How does one small protein satisfy a surface where exposed aromatic and aliphatic side chains lie among charges and polar backbone groups? Covering the oily patches is generally favorable, but any polar group that loses its water needs a new partner. This is the problem posed by our target, a putative bacterial endonuclease.

Target sequence: MSYFVYILKSLKDGGFYIGHTKNVGERLRQHNLGKVRSTRGRRPLKLIYVEEFTTRSEAFKRESFLKSPEGYFEKLRIIERFNK

The starting design is a minibinder of 94 residues in four helices: SKEEIRRLKREAEEVLGPALQEYYRIRKAAEGSPAARRRERRLREYEEADEDSDEDYDFFEDDVRFLEEAGQPDLAERFRAFRAAYRRLLRLLA

Structure prediction before any mutation:
């Protein structure tokens, strides 16, 4: 079983969303159908990053790292690679 | 502009690096404390939530809250200032 950490870019506001899921394709579809409250008003959303893990705990730790002060530069690096 | 982005990145790195080192020292010193146990409980509750939930947990504000509860308001304020600069940088990258 695989878990994925993903980053979306809002094409409406230019901001980002980070989450984890077992199914990136379905989760992205849910975001863009307006089924996810936190991103409903920020649509459309574009997938810019996916990272695979074997356990949910590993994916959670990666997600929390990217959302925290200690992960600031790694998140920025990912975003900059996408913008190139 | 690319020059503004590079300048903001350099400024953020110069502020955040020392602040993170101090934060790690404080977190280690505070192991087992009421502030640390509250932080651990909040993170555990979020981790146990449905992985596909709509919740957007604010890990950055959680670290700021921990610092305030651990008696480190000056460091907490430095983290908030960094976050404000970081958000400006993200808007420029949009």
């Amino acid at each position: 079983m695989s878990y994925f950490v993903y980053i979306l870019k809002s094409l409406k506001d230019g901001g980002f969303y980070i989450g984890h899921t077992k199914n990136v394709g379905e989760r992205l579809r849910q975001h863009n159908l307006g089924k996810v409250r936190s991103t409903r008003g920020r649509r459309p959303l574009k997938l810019i990053y996916v990272e695979e893990f074997t356990t949910r705990s590993e994916a959670f730790k990666r997600e929390s790292f990217l959302k925290s002060p200690e992960g600031y530069f790694e998140k920025l690096r990912i975003i900059e690679r996408f913008n190139k | 502009s690319k020059e503004e982005i590079r300048r903001l990145k350099r400024e953020a790195e110069e502020v955040l690096g020392p602040a993170l080192q101090e934060y790690y020292r404080i977190r280690k010193a505070a192991e087992g404390s009421p502030a640390a146990r509250r932080r651990e409980r909040r993170l555990r509750e979020y981790e146990e939530a449905d992985e596909d939930s709509d919740e957007d947990y604010d890990f950055f504000e959680d670290d700021v809250r921990f610092l305030e509860e651990a008696g480190q308001p000056d460091l907490a304020e430095r983290f908030r200032a960094f976050r404000a600069a970081y958000r400006r940088l993200l808007r420029l990258l949009a």

All structures here are computed, and every verdict on binding comes from a prediction of the interface rather than a measurement. Each design is made from the best so far, called the parent. Mutated residues always belong to the binder, and the partners named for them belong to the target.

We begin with Glu13Trp+Glu47Trp. Glu13, in helix 1, rests on target Phe73, while Glu47, in helix 2, lies against Phe60 and hydrogen-bonds to Ser57 and, through its backbone, Arg56. What the pair produces in the prediction is essentially unaltered binding, so the parent stays. Trp13 still meets Phe73, and Trp47 trades the Ser57 bond for packing against Arg56. Gains and losses may cancel.

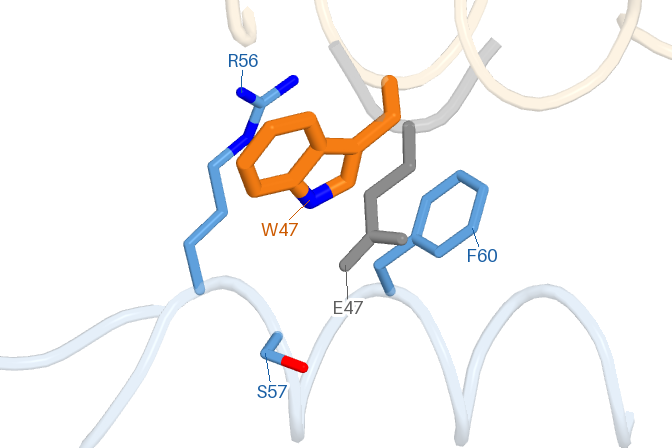
Glu47Trp is shown with the old side chain gray, the new one orange, and target Arg56, Ser57 and Phe60 blue. Throughout, dashed lines are the polar contacts of just the one model drawn; a bond that most other predictions lack is treated as absent in the text.

Next comes Leu43Tyr+Asp63Arg. Leu43, in helix 2, only grazes target Phe60; Asp63, in helix 3, touches Pro69 and sits near the similarly charged Glu70. Benchmarked against the parent, this design ranks far higher for predicted binding, and both mutations are kept. Tyr43 settles against Phe60, and Arg63 forms a salt bridge with Glu70 while retaining Pro69. Turning repulsion into attraction is a likely contributor, though we cannot separate it from the new aromatic contact.

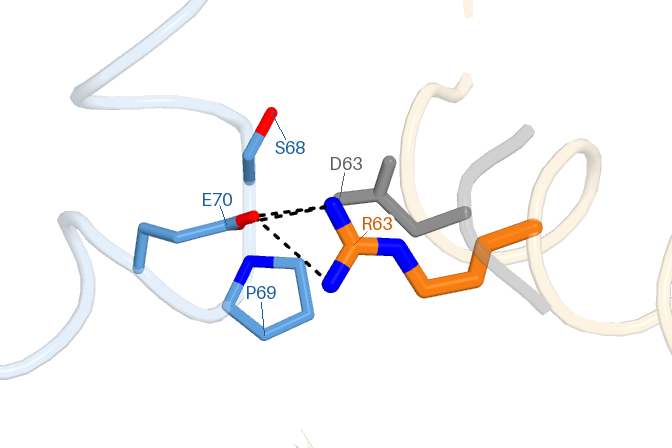
Asp63Arg is shown with target Ser68, Pro69 and Glu70.

Asp56Gln alters the loop between helices 2 and 3, where the aspartate touches target Tyr17 and pairs with Lys67. When it is introduced into the parent, modelled binding is left essentially unchanged, and it is not kept. Gln56 finds no lasting partner, which suggests that the salt bridge barely repays the cost of taking water from its charges.

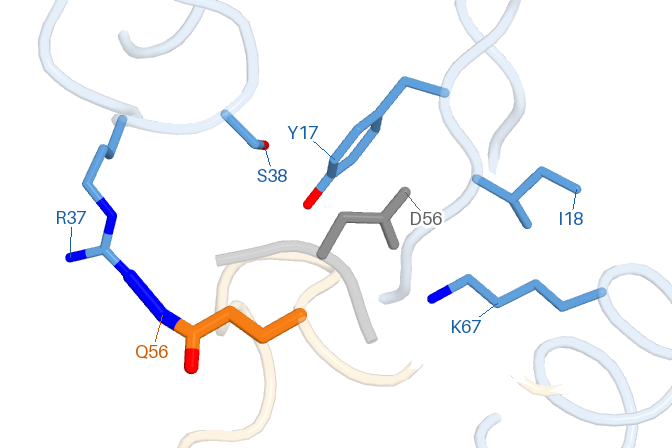
Asp56Gln appears with target Tyr17, Ile18, Arg37, Ser38 and Lys67.

In the same loop, Asp54Val replaces a residue whose backbone hydrogen-bonds to target Ser38. Think of it as a neutral mutation for predicted binding; the parent stands. Val54 has no regular contact, and binder Asp52 lets go of target Tyr6, Gly19 and His20. These loop contacts apparently add little net stability.

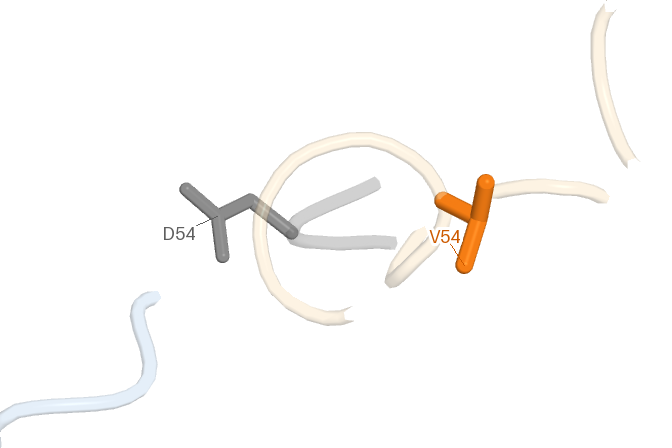
Asp54Val is shown with the old binder laid onto the new pose and no target residue close enough to draw.

Phe59Pro changes a residue at the start of helix 3 that lies against target Ser64 and Lys67. Compared with the parent, it is predicted to enhance affinity and is carried forward. Pro59 keeps both contacts. Binder Tyr57 now reaches target Phe60 and Lys67, although binder Tyr46 loses its hydrogen bonds to Glu63 and Lys67. Proline restricts the backbone and suits a helix's first turn, so it may position the preceding loop more favorably.

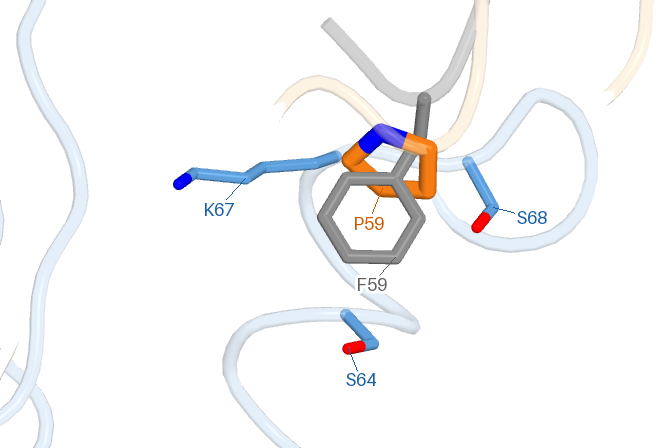
Phe59Pro is drawn beside target Ser64, Lys67 and Ser68.

Now take Lys9Leu+Tyr24Trp, both in helix 1. Lys9 touches target Leu76 and forms a salt bridge with Glu80, while Tyr24 leans on Glu70 and hydrogen-bonds to it. What this pair produces is much weaker computed binding, and it is dropped. Leu9 retains Leu76 but cannot pair with Glu80; Trp24 keeps the hydrogen bond without the packing. Either loss could matter.

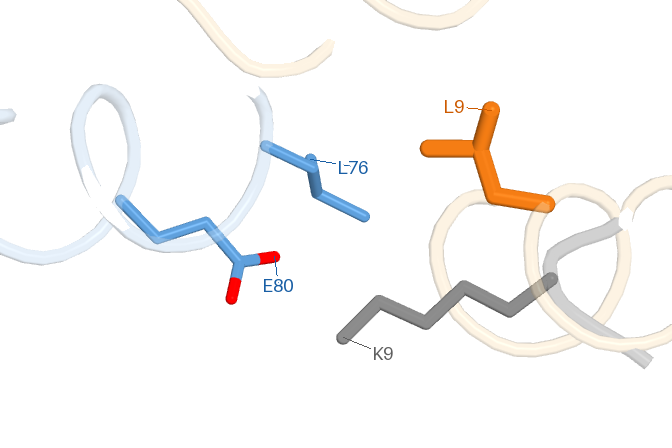
Lys9Leu is shown with target Leu76 and Glu80.

In Ala12Leu+Tyr46Gly, the helix 1 alanine scarcely reaches target Phe73, and the helix 2 tyrosine rests on target Phe60. Benchmarked against the parent, the design ranks higher for predicted binding and replaces it. Leu12 packs against Phe73, whereas Gly46 hardly meets Phe60. The longer aliphatic side chain plausibly covers exposed ring surface, and other binder residues around Phe60 may make Tyr46 dispensable, but neither mutation is tested alone.

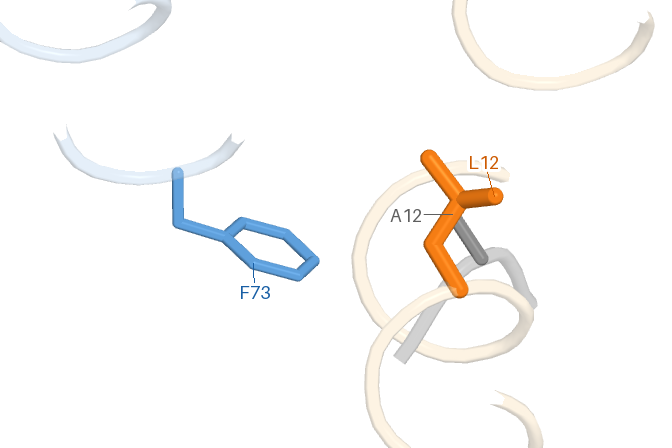
Ala12Leu appears next to target Phe73.

Glu51Trp+Asp54Ser returns us to the loop. Glu51 hydrogen-bonds to target Thr21 and the Lys22 backbone; Asp54 touches Val36 and hydrogen-bonds to Arg37 and Ser38. When the pair is introduced, predicted binding stays about the same, as does the parent. Trp51 spreads across target Tyr3, His20, Thr21, Lys22 and Arg56, while Ser54 gives up the aspartate's partners. The changes may offset each other, or both may matter little.

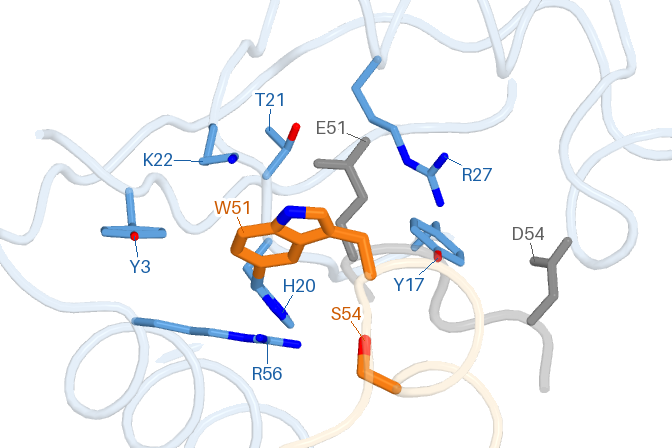
Glu51Trp+Asp54Ser is shown among target Tyr3, Tyr17, His20, Thr21, Lys22, Arg27 and Arg56.

Lys9Leu alone again replaces the lysine that meets target Leu76 and Glu80. Think of it as a downgrade to predicted binding, so Lys9 stays. Leucine preserves the Leu76 contact, pointing to the missing salt bridge as the likely cost. The earlier pairing with Tyr24Trp falls further, hinting that tryptophan also hurts, although the parents differ.

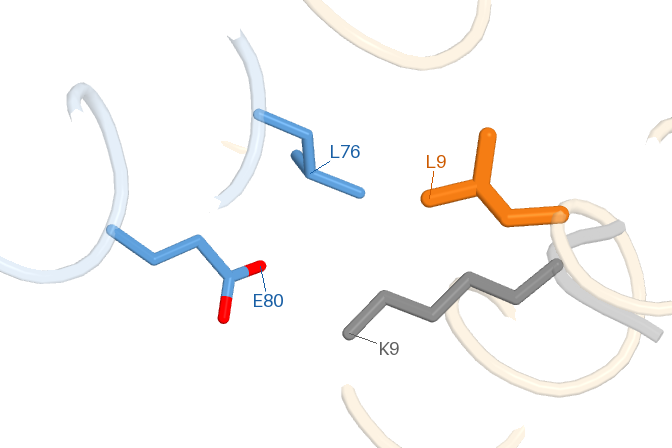
Lys9Leu is drawn with target Leu76 and Glu80.

Consider Leu20Phe+Ser53Ala. Leu20, in helix 1, lies against target Glu70, and Ser53, in the loop, just brushes target Arg27. Compared with the parent, this design is predicted to reduce affinity sharply and is discarded. Phe20 touches both Pro69 and Glu70, the Ala53 backbone bonds to Tyr17, and binder Leu16 loses Pro69. The ring may crowd its neighbors, but the contacts do not explain so large a drop.

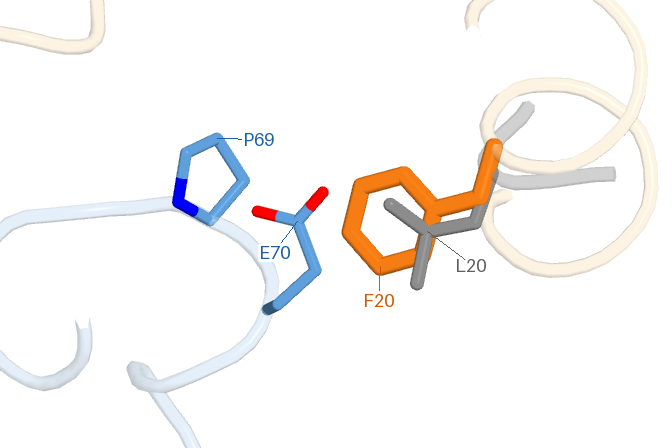
Leu20Phe appears with target Pro69 and Glu70.

Ala85Leu changes a helix 4 residue with no persistent contact to the target. What it produces is tighter predicted binding, giving a new parent. Leu85 has no steady partner on the target either. Elsewhere, binder Lys9 shifts from target Leu76 to Phe73, and binder Leu20 gains Pro69. Leucine might adjust the packing of the binder's own helices; any such effect is indirect.

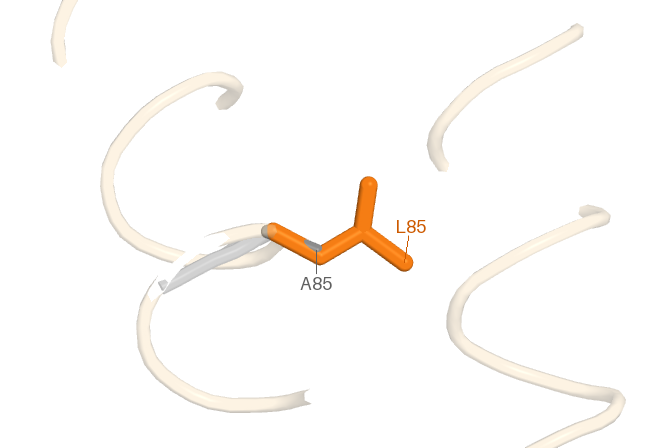
Ala85Leu is shown with no target residue near enough to draw.

Asp50Ser+Tyr86Gly combines changes in the loop and helix 4. The Asp50 backbone hydrogen-bonds to target His20, and Tyr86 lies across Tyr72 and Leu76. Benchmarked against the parent, this design ranks lower for computed binding and is set aside. Ser50 only skims Arg56, while Gly86 offers a backbone hydrogen bond to Tyr72 in place of the ring's packing. From this pair alone, we cannot assign the loss.

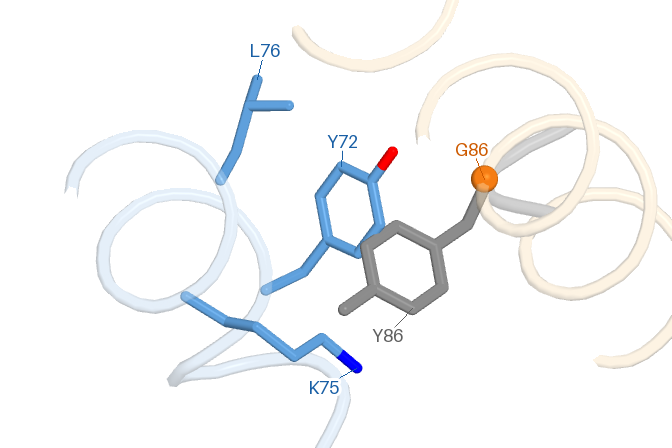
Tyr86Gly is drawn with target Tyr72, Lys75 and Leu76.

Asp50Ser is then made singly, at the position that bonds to target His20. When it enters the parent, modelled binding is essentially unchanged, and it is not retained. Ser50 again lies at the edge of Arg56, and binder Asp52 loses its bonds to target Tyr6 and Tyr17. Once more, polar loop contacts seem cheap to give up.

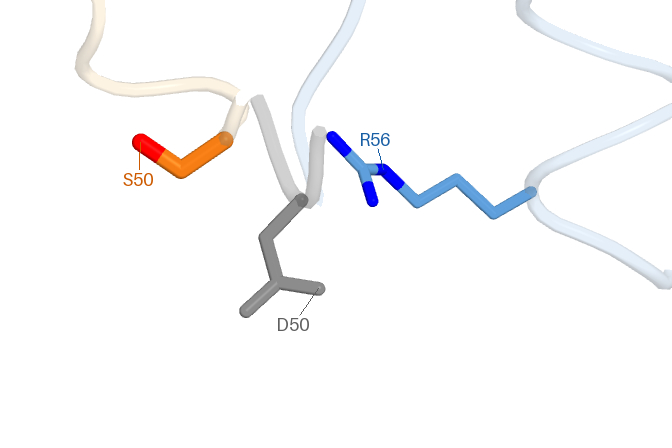
Asp50Ser appears beside target Arg56.

Its companion, Tyr86Gly, removes the ring from target Tyr72 and Leu76. Think of this one as a downgrade to expected binding; Tyr86 stays. The glycine backbone again bonds to Tyr72, apparently a poor exchange for buried hydrophobic surface, and glycine may also loosen the helix. The single mutations thus trace the pair's decline to position 86.

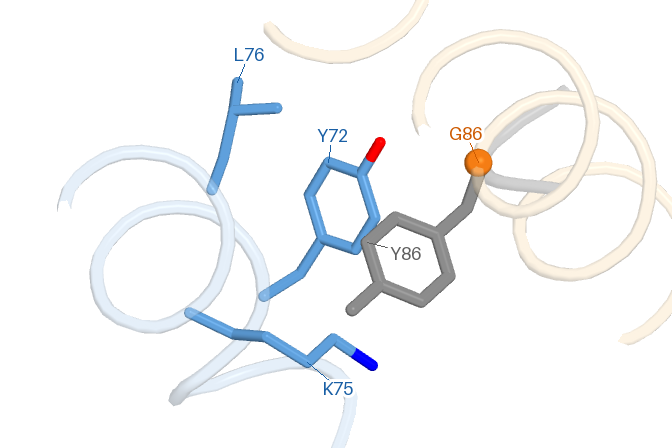
Tyr86Gly is shown beside target Tyr72, Lys75 and Leu76.

Tyr24Lys+Tyr57Glu exchanges rings for charges. Tyr24 rests on and hydrogen-bonds to target Glu70, and the loop's Tyr57 lies against target Phe60. Compared with the parent, the pair is predicted to reduce affinity greatly and is rejected. Neither new residue holds a contact, even though lysine could in principle pair with Glu70. Lost ring packing and the lost hydrogen bond are probable causes, with each position's share unknown.

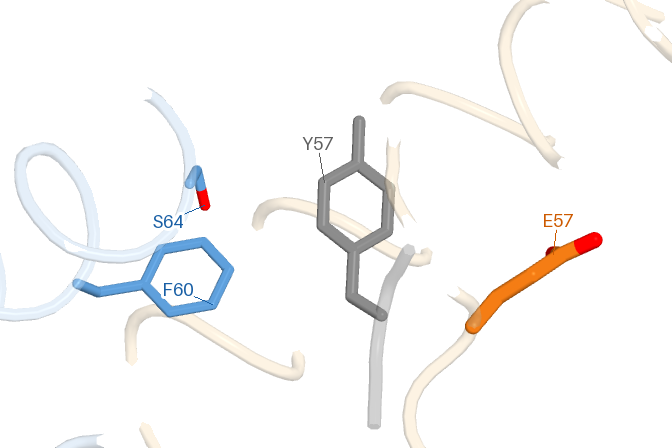
Tyr57Glu appears with target Phe60 and Ser64.

In Glu47His+Phe60Leu, Glu47 starts out engaging target Arg56, Ser57 and Phe60. The binder's own Phe60, in helix 3, lightly touches target Lys67, Pro69 and Tyr72. What the pair produces is weaker predicted binding, so the parent remains. His47 keeps the glutamate's partners and Leu60 meets Pro69, but binder Lys9 and Leu16 lose target Phe73, and binder Leu20 loses Pro69. One or both mutations may disturb the seating of helix 1.

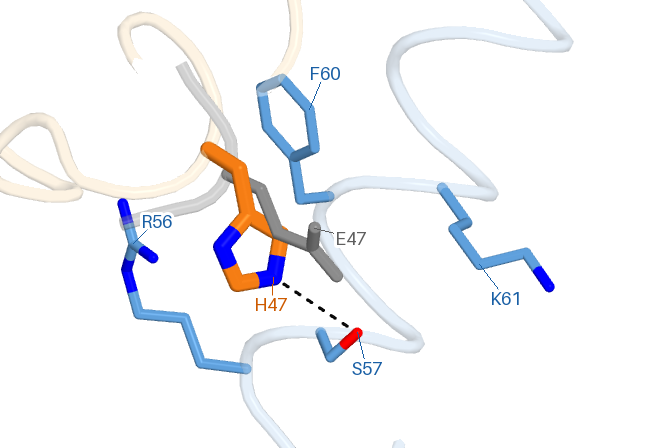
Glu47His is drawn with target Arg56, Ser57, Phe60 and Lys61.

Arg39Ala+Tyr57Phe changes a helix 2 arginine with no regular partner on the target, along with the tyrosine on target Phe60. Benchmarked against the parent, it ranks about equally for predicted binding and is not adopted. Ala39 stays out of the interface, and Phe57 maintains the Phe60 contact. We can infer that the hydroxyl at position 57 is dispensable when the ring remains.

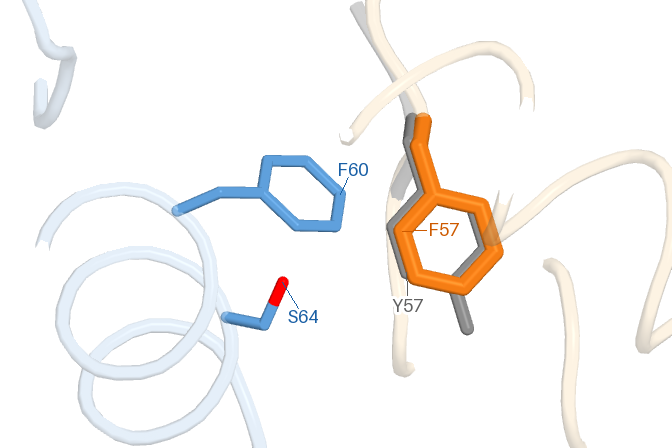
Tyr57Phe is shown with target Phe60 and Ser64.

The best design overall carries Ala12Leu+Leu43Tyr+Tyr46Gly+Phe59Pro+Asp63Arg+Ala85Leu. It is predicted to bind far better than the starting design, and its interface is modelled with confidence.

Final sequence: SKEEIRRLKRELEEVLGPALQEYYRIRKAAEGSPAARRRERRYREGEEADEDSDEDYDPFEDRVRFLEEAGQPDLAERFRAFRALYRRLLRLLA

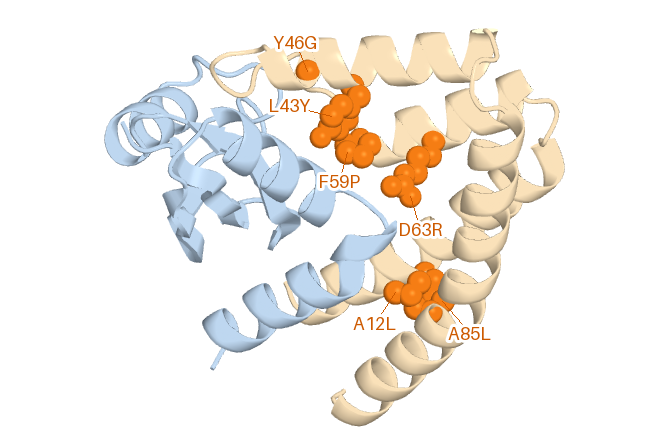
The final complex is shown with the target pale blue, the binder pale orange, and side chains that differ from the start as orange spheres.

What does this target want from a binder? The predictions favor nonpolar cover for its exposed helical surface. Binder Leu12 and Leu16 meet target Phe73, Leu20 meets Pro69, and Tyr86 spans Tyr72 and Leu76, while aromatic rings at binder positions 43 and 57 lie against target Phe60. They also favor matching the nearby acids, with lysine at position 9 for target Glu80, and arginine at 63 and tyrosine at 24 for Glu70. Proline at 59 and leucine at 85 each improve predicted binding, perhaps by shaping the binder itself.

The predictions argue against removing the charge at position 9 or the ring at 86. Less certainly, since the evidence comes from paired mutations, they discourage an acid at 63, charges in place of the rings at 24 and 57, bulkier residues at 20 and 24, and the combination Glu47His+Phe60Leu. Loop positions 50, 51, 54 and 56 tolerate the substitutions tried without benefiting from them. The favored binder pairs close hydrophobic packing with complementary charges at its edges.